Mutating a nanobody against a Monosporascus EthD domain-containing protein

The target was an EthD domain-containing protein from Monosporascus, possibly just one domain of it: MPATLVLAYPRGSNLDLTYYIDKHLPIALPALTRAGLVSWRVSKAAPGRDGQPASHEVFVFFEFEGVEQIARIAAPENAKANKDASEDLPNYSRLPPISWVVEETASAKLWTDVADCPRTGKEGRGRG

The starting nanobody, numbered sequentially and not by an antibody scheme, was: EVQLVESGGGLVQAGGSLRLSCVASGITSNSLIMAWYRQPPGNERDWVATIIGTRTFYADSVKGRFTVSRDNAKNTLYLQMNSLEPEDTATYYCWDFFQGIWGQGTLVTVSS

Co-folded model of the target and the binder:
Amino acid sequence: MPATLVLAYPRGSNLDLTYYIDKHLPIALPALTRAGLVSWRVSKAAPGRDGQPASHEVFVFFEFEGVEQIARIAAPENAKANKDASEDLPNYSRLPPISWVVEETASAKLWTDVADCPRTGKEGRGRG
Amino acid sequence: EVQLVESGGGLVQAGGSLRLSCVASGITSNSLIMAWYRQPPGNERDWVATIIGTRTFYADSVKGRFTVSRDNAKNTLYLQMNSLEPEDTATYYCWDFFQGIWGQGTLVTVSS
Repeated sequence: MPATLVLAYPRGSNLDLTYYIDKHLPIALPALTRAGLVSWRVSKAAPGRDGQPASHEVFVFFEFEGVEQIARIAAPENAKANKDASEDLPNYSRLPPISWVVEETASAKLWTDVADCPRTGKEGRGRG
Repeated sequence: EVQLVESGGGLVQAGGSLRLSCVASGITSNSLIMAWYRQPPGNERDWVATIIGTRTFYADSVKGRFTVSRDNAKNTLYLQMNSLEPEDTATYYCWDFFQGIWGQGTLVTVSS
């Protein structure tokens, strides 16, 4: 069952996205990749209702084939990389993230191009 | 500064039981993923068990004999070791993923 490690950096973190992507991820990704990382996403939160700041600024999603792969992040060969990633936190965020592990229970892919729509033909044809 | 301190190791006869503790000082809220490892004499560290929230995962060699748990109020991770075998002799370490740190280790010796 696909599983995602979700990190959320709270408001006030002032997270440096350029540093996170260009410097921090290269430190963190090798351990995650050895454990079986499938994909990652970094997302900025949009402003909330009436333009109010969101409770969390940045969300990071690390997708794995299952929770067992997330458990393998702890493998001994990853010890130094995990330590280096943890120690890098002050270089990109004022606050630590909160985290969850979530398991996918249902999903759907609805429409990706015109050919997938119920109407026939390759170009300009689609439902909707 | 965050530190992990293991305790509860000692000498025990085969078939016996021990409970190891790992106390975290300084930080508590971001310890979602923690693990136990062991280093047999003259060998490299081996993975024993991982806890993610309340979910637990075990190496095949200890499955059914060892149980990891934690008490968040005490910031303590436990390893209950039952039906101990001489091959379980090792220094046992706890590890915290987000802190990237190891404890000092606690020695477990299982005699025949």

Every structure and effect described here came from computational prediction, not from measurement.

The first variant carried L32F, in the binder's CDR1, and it ranked lower than the starting design. Leu32 had rested against Ser99 and Trp100, on a strand of the target. With phenylalanine there, the complex could not be modelled with confidence, so there were no new contacts to compare. The ring may have been too bulky for the site, and the starting design remained the current lead.

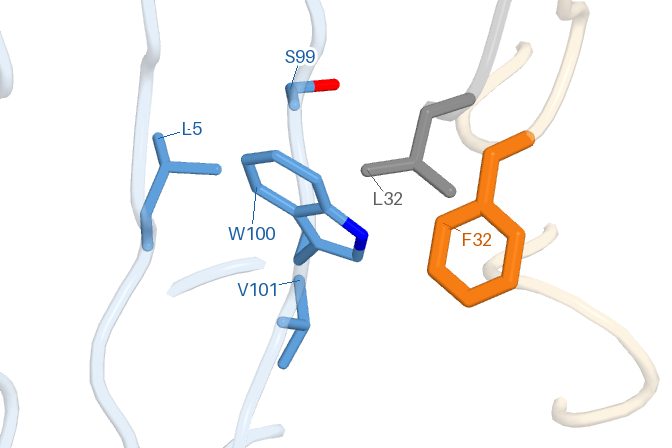
L32F is shown with the old side chain in gray, the new one in orange, and target residues Leu5, Ser99, Trp100 and Val101 in blue. Each close-up shows one of several predicted models, with close polar atoms joined by dashes; the text follows the consensus of the predictions, so the two can differ.

In CDR3, F98L came out ahead in the prediction. Phe98 had lain against the target's Leu7 and Ser99, with a backbone hydrogen bond to Ser86, whereas leucine only grazed those three residues and Pro97. Lighter contact does not explain a gain, although a smaller hydrophobic side chain may have been easier to accommodate. This variant became the current lead.

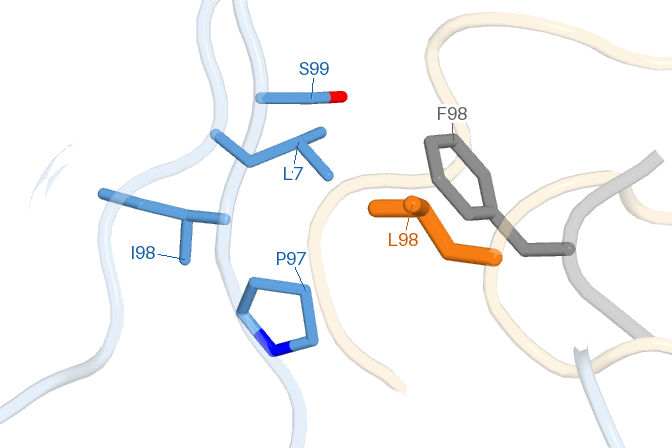
F98L is shown beside target residues Leu7, Pro97, Ile98 and Ser99.

Two positions along the same loop, G100N had a negative predicted effect. The binder's Gly100 had made a backbone hydrogen bond to Ser86, in a target helix, and asparagine leaned on the target's Lys83 instead. Elsewhere, binder Arg55 lost its contact with target Val67. The new contact perhaps did not repay those losses, and glycine stayed.

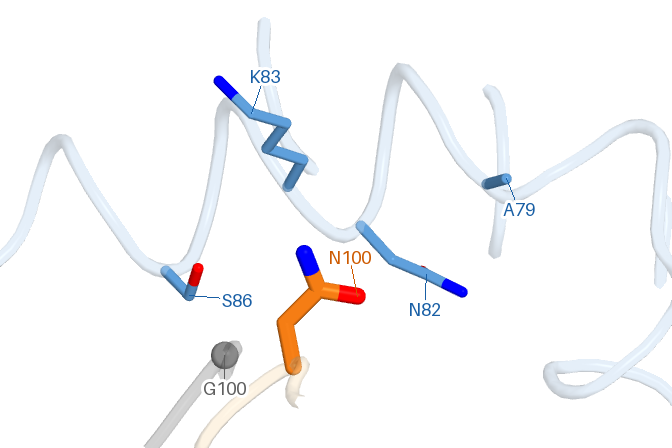
G100N appears with the target's Ala79, Asn82, Lys83 and Ser86.

Back in CDR1, L32P was predicted to be helpful. In the current lead, leucine had touched the target's Ser99, Trp100 and Val101, and proline kept the first two. Binder Ile33 gained a contact with target Ile70, while binder Ile52 took over from Arg55 against target Val67. Proline is compact and restricts the backbone, so it may have settled the loop in a way that suited its neighbours. It was carried forward with F98L.

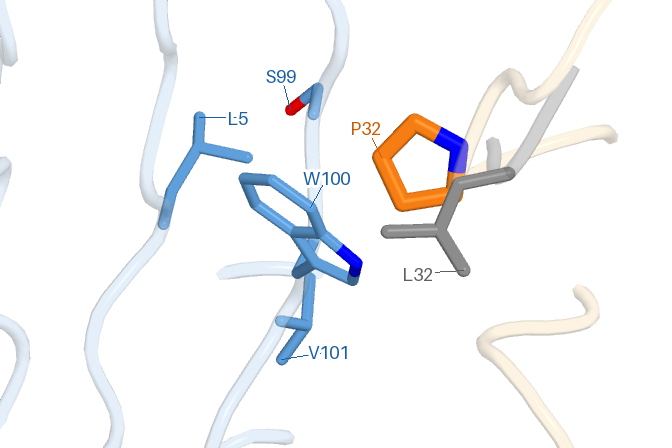
L32P is drawn with target residues Leu5, Ser99, Trp100 and Val101.

At the same position, P32Y came out behind the current lead in the prediction. Tyrosine kept proline's contacts with target Ser99 and Trp100, reached Val101 and formed a hydrogen bond to its backbone. However, binder Ile33 came away from target Ile70. As with phenylalanine, a large ring seemed a poor fit here, even with the added local contacts, and proline was retained.

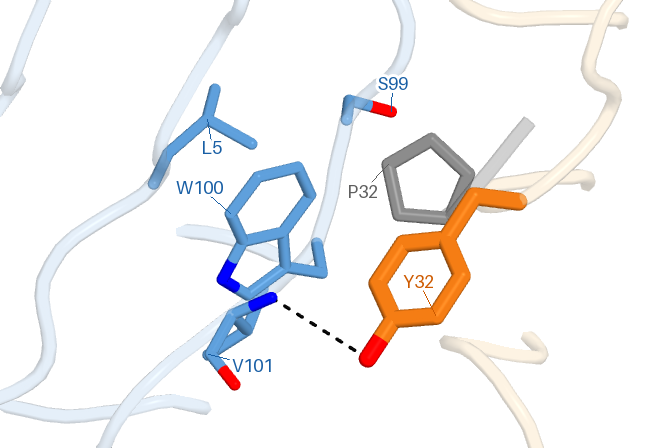
P32Y is shown next to the target's Leu5, Ser99, Trp100 and Val101.

The CDR3 mutation F97M ranked lower. Phe97 had spanned the target's Leu5, on a strand, and Ile73, on a helix, but methionine reached only Leu5. Binder Trp95 also lost target Ile73, and binder Gln99 lost its backbone hydrogen bond to target Ser86, amid other gains and losses. A slim, flexible chain probably covered this hydrophobic patch less well than a ring, and the mutation was dropped.

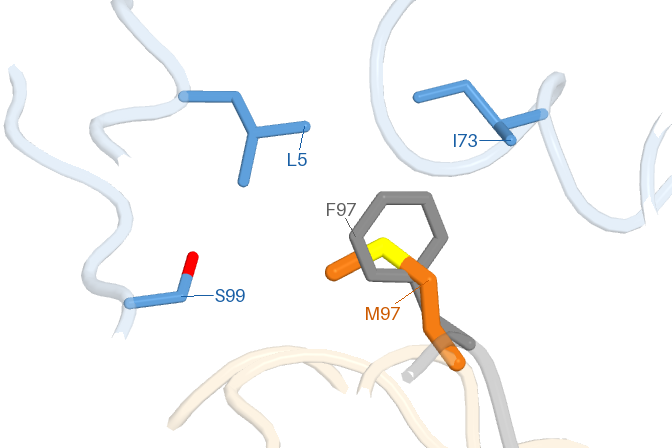
F97M appears alongside target residues Leu5, Ile73 and Ser99.

G100N was then tried on the design containing Pro32, and its predicted effect was positive. Here glycine had only brushed the target's Asn82, Lys83 and Ser86, while asparagine settled against Ser86. Binder Arg55 regained target Val67, although binder Tyr37 lost target Ala75 and binder Trp95 lost target Ile73 and Asn82. One reading of the reversal is that glycine no longer had a hydrogen bond to give up. The same mutation could evidently fare differently in designs just one residue apart, and Asn100 joined the current lead.

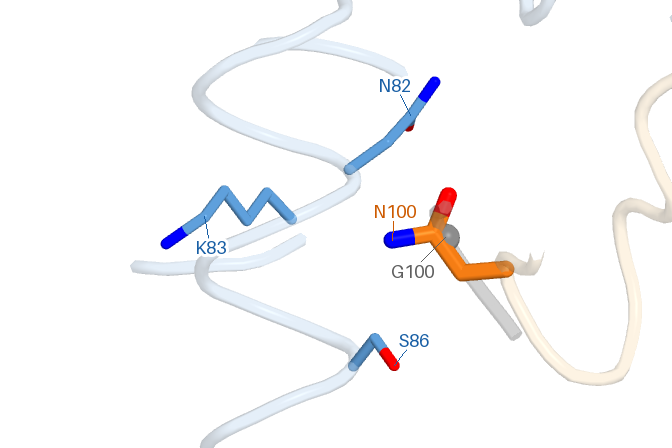
G100N is shown with target residues Asn82, Lys83 and Ser86.

In CDR2, F57R was predicted to be very harmful. Phe57 had covered Val67, Glu68 and Ala71 along a target helix, and the arginine variant gave no reliable binding arrangement. A positive charge near the target's Glu68 might look attractive, but the valine and alanine beside it probably needed the broad nonpolar face of the ring. Phenylalanine stayed.

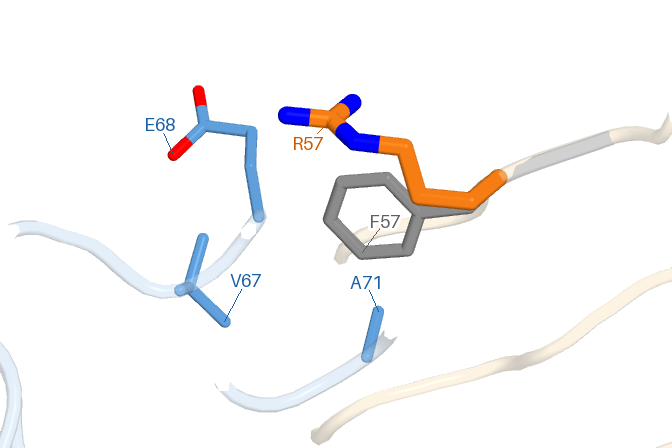
F57R is laid onto the earlier design's pose, with target residues Val67, Glu68 and Ala71.

Also in CDR2, T50Y ranked far lower and was set aside. Thr50 had sat against the target's Ala71, and with tyrosine the prediction could not place the binder with any certainty. Alanine's short side chain lets a partner approach a helix closely, so there was probably little room for anything as large as tyrosine.

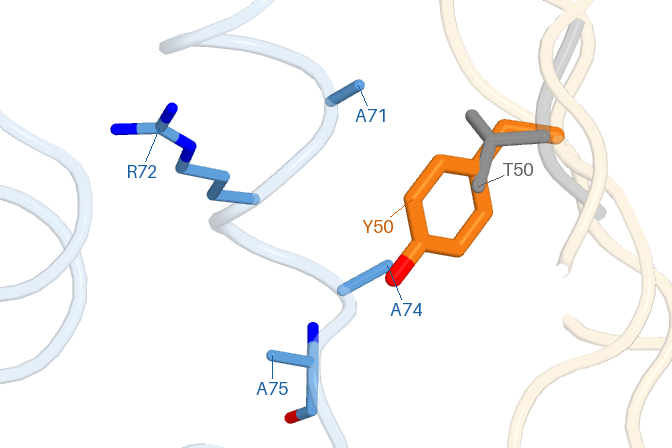
T50Y is drawn beside the target's Ala71, Arg72, Ala74 and Ala75.

The variant with N100E, in CDR3, fell far behind in the prediction. Like asparagine, glutamate lay against the target's Ser86, and it even added a backbone hydrogen bond to that residue, so the contacts do not account for the drop. A negative charge may have been unwelcome near the target's Glu87, or costly to shield from water. The current lead kept asparagine.

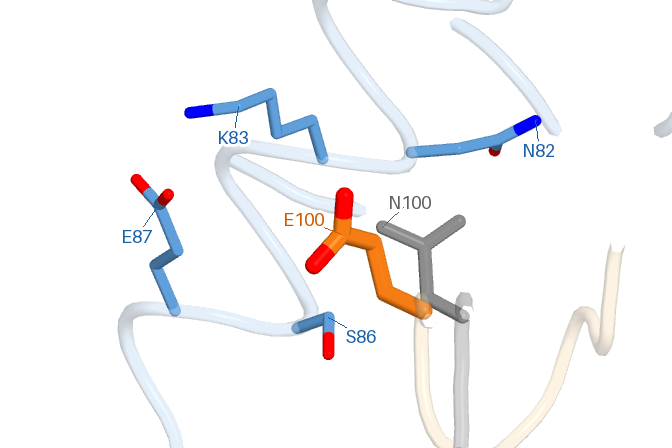
N100E appears with target residues Asn82, Lys83, Ser86 and Glu87.

For I52T, in CDR2, the predicted effect was strongly negative. Ile52 had reached across the target's helical Val67, Ile70 and Ala71 to Val101 on the strand. Threonine held only Val67, and a new contact between binder Trp95 and target Asn82 did not make up the difference. The shorter, more polar side chain probably left this hydrophobic cluster poorly covered, and it was not kept.

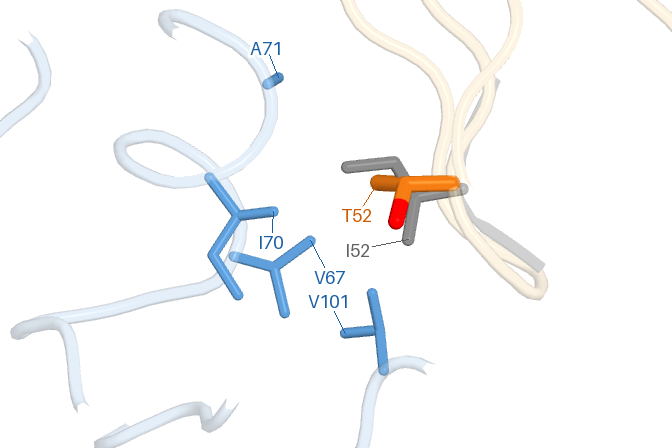
I52T is shown among the target's Val67, Ile70, Ala71 and Val101.

The CDR1 mutation N30S ranked lower than the current lead. Asparagine and serine alike made only glancing contact with the target's Ser99, so the interface offered no clear explanation. An effect on the shape of the loop was one possibility. Asn30 remained in the binder.

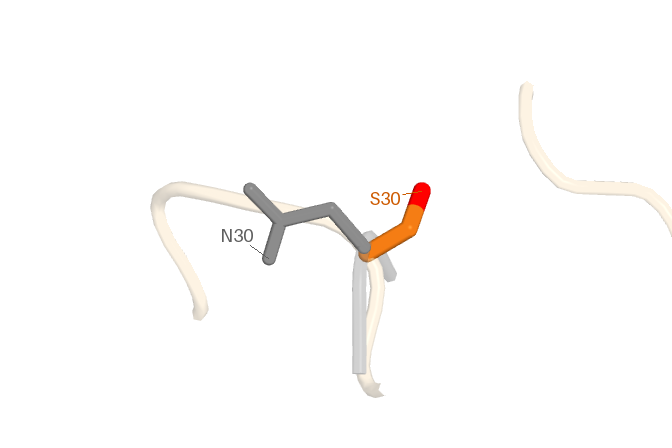
N30S is shown with no target residue close enough to be drawn.

In CDR2, R55Y was predicted to be harmless, ranking about level with the current lead. Arg55 had rested on the target's Val67 and formed salt bridges with Glu68 and Glu103. Tyrosine kept the Val67 contact and both touched and hydrogen-bonded to Glu103. This suggested that a neutral hydrogen-bond donor with enough reach could stand in for the positive charge. With nothing gained, arginine stayed.

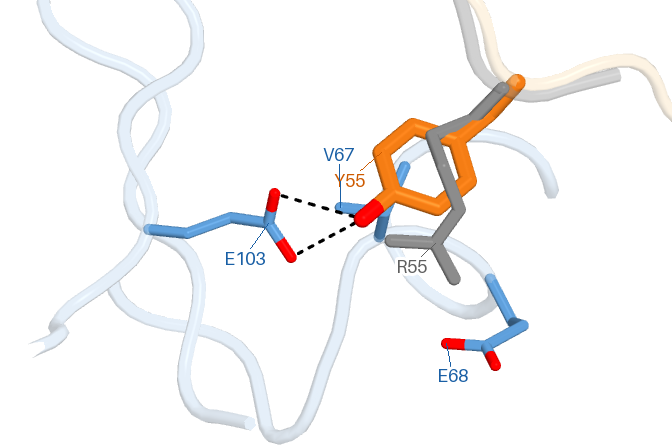
R55Y is drawn with target residues Val67, Glu68 and Glu103.

I52L came out far behind in the prediction. Isoleucine had fitted against the target's Val67, Ile70, Ala71 and Val101, whereas leucine yielded no trustworthy model of the complex. The two side chains are equal in size and similarly hydrophobic, but they branch at different carbons. Taken with the threonine result, this implied that the site needed isoleucine's shape as well as its nonpolar bulk, and Ile52 was retained.

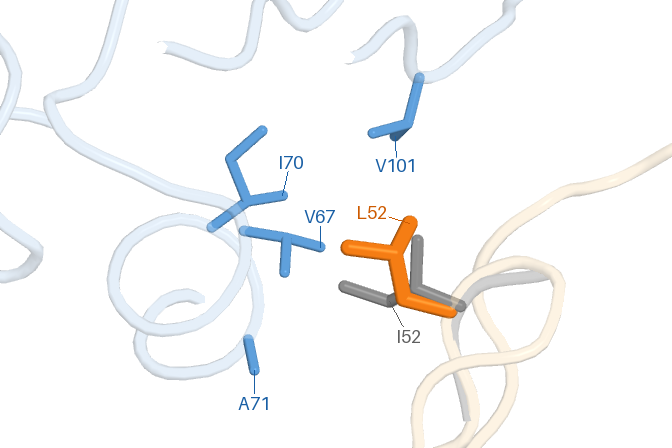
L52 from I52L is laid onto the earlier design's pose, beside target residues Val67, Ile70, Ala71 and Val101.

In CDR3, L98M had a negative predicted effect. By now the binder's Leu98 lay against target Ser99, and methionine extended that contact to the target's Pro97 and Ile98. Binder Asn100 also gained a hydrogen bond to the backbone of target Asn82. These additions do not explain the decline. Leucine, which stayed, had now outranked two longer side chains that each touched more of the target.

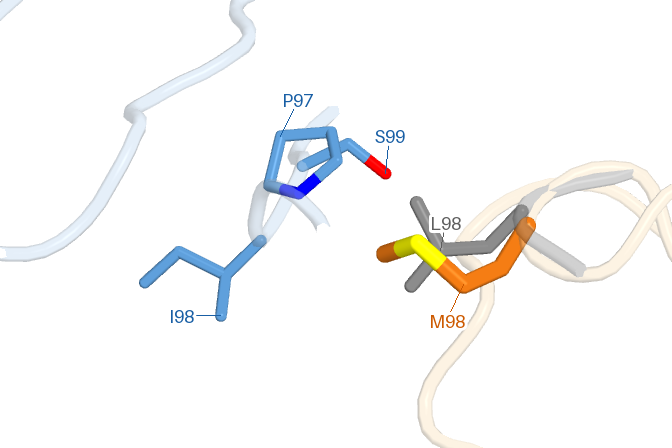
L98M appears next to the target's Pro97, Ile98 and Ser99.

The nearby mutation N100T was predicted to be harmful. Threonine met the target's Ser86 as asparagine had, and binder Gln99 gained a backbone hydrogen bond to the same serine. Again the contacts left the result unexplained, though a side chain that branches close to the backbone may have suited this loop less well. The current lead was unchanged.

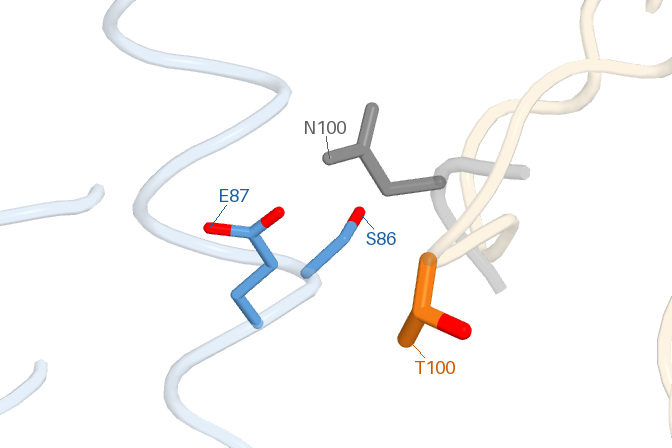
N100T is shown with the old binder laid onto the new pose, near target residues Ser86 and Glu87.

With P32N in CDR1, the design ranked far lower. In the current lead, proline had sat against the target's Ser99, Trp100 and Val101. Asparagine scarcely reached them, and binder Ile33 lost target Ile70, as it had with tyrosine. A polar, more flexible residue probably supplied neither proline's nonpolar surface nor its hold on the loop, and the mutation was discarded.

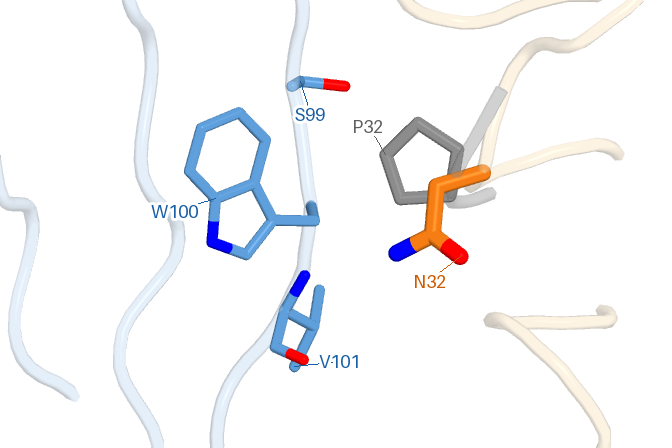
P32N is drawn beside target residues Ser99, Trp100 and Val101.

In CDR3, F97W came out far ahead in the prediction. Phenylalanine had contacted the target's Leu5 and Ile73, while tryptophan lay across Leu5 and Leu7 on the strand. Binder Trp95 also gained target Asn82, and binder Asn100 gained target Lys83. Together with the methionine result, this suggested that the patch rewarded a broad aromatic surface, which may also have seated the rest of the loop better. This variant became the current lead.

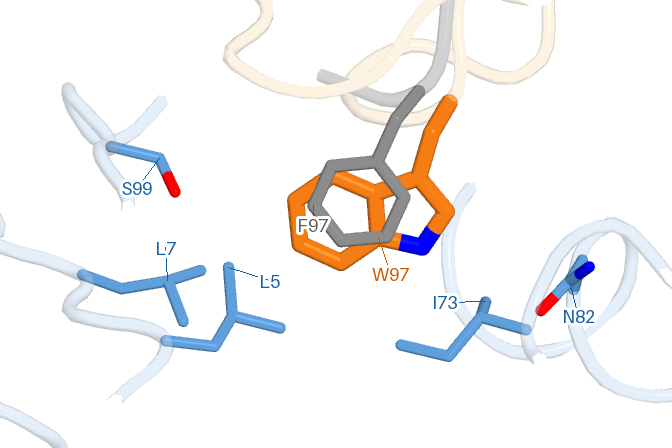
F97W is shown with the target's Leu5, Leu7, Ile73, Asn82 and Ser99.

On that background, P32A ranked lower. Alanine preserved proline's contacts with target Ser99 and Trp100 and added a backbone hydrogen bond to Ser99. The binder's Trp97 and Leu98 also picked up target Ile73 and Pro97, respectively. None of this explains the loss, but it fitted the idea that proline contributed backbone restraint as well as small size. Proline stayed.

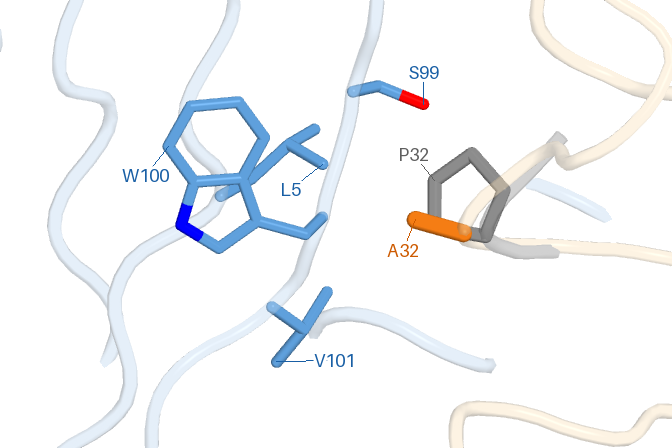
P32A appears with target residues Leu5, Ser99, Trp100 and Val101.

The best design overall carried L32P/F97W/F98L/G100N. It ranked far higher than the starting nanobody, and its interface was predicted with confidence.

Its sequence was: EVQLVESGGGLVQAGGSLRLSCVASGITSNSPIMAWYRQPPGNERDWVATIIGTRTFYADSVKGRFTVSRDNAKNTLYLQMNSLEPEDTATYYCWDWLQNIWGQGTLVTVSS

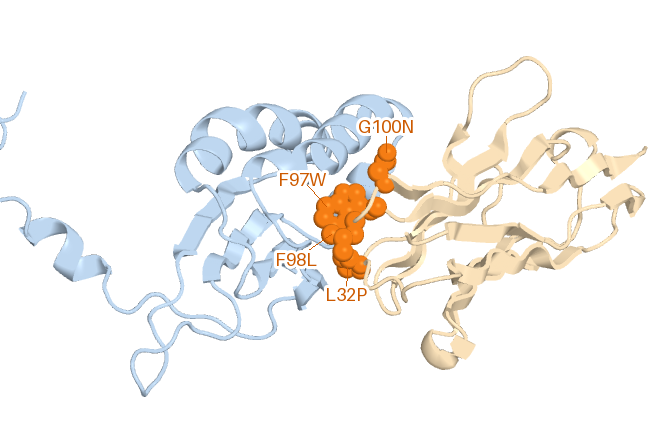
The whole final complex is shown with the target in pale blue, the binder in pale orange, and the side chains that differ from the start as orange spheres.

Taken together, the predictions favored a binder that covered two hydrophobic areas of this target with well-matched shapes. Over the target's Leu5 and Leu7, they preferred a large aromatic at binder position 97, with tryptophan ahead of phenylalanine and methionine behind it. Around the target's Val67, Ile70 and Ala71, they favored the original CDR2 residues: a small threonine at 50, isoleucine at 52 and an aromatic ring at 57. The binder's framework residues Tyr37 and Trp47 met target Ala74 and Pro76, but were never varied.

Around that core, the predictions favored compact, rigid proline at binder position 32, against target Ser99 and Trp100, and leucine at 98 over longer side chains. At binder position 100, neutral asparagine was preferred, though only once Pro32 was present, and asparagine also outranked serine at 30. Position 55, facing target Glu103, accepted either arginine or tyrosine.

The changes to avoid in the binder, by these predictions, were bulky rings at 32 or 50, asparagine at 32, a shorter or differently branched side chain at 52, arginine at 57 and glutamate at 100. Extra contacts alone were a poor guide, since several variants gained hydrogen bonds and still ranked lower.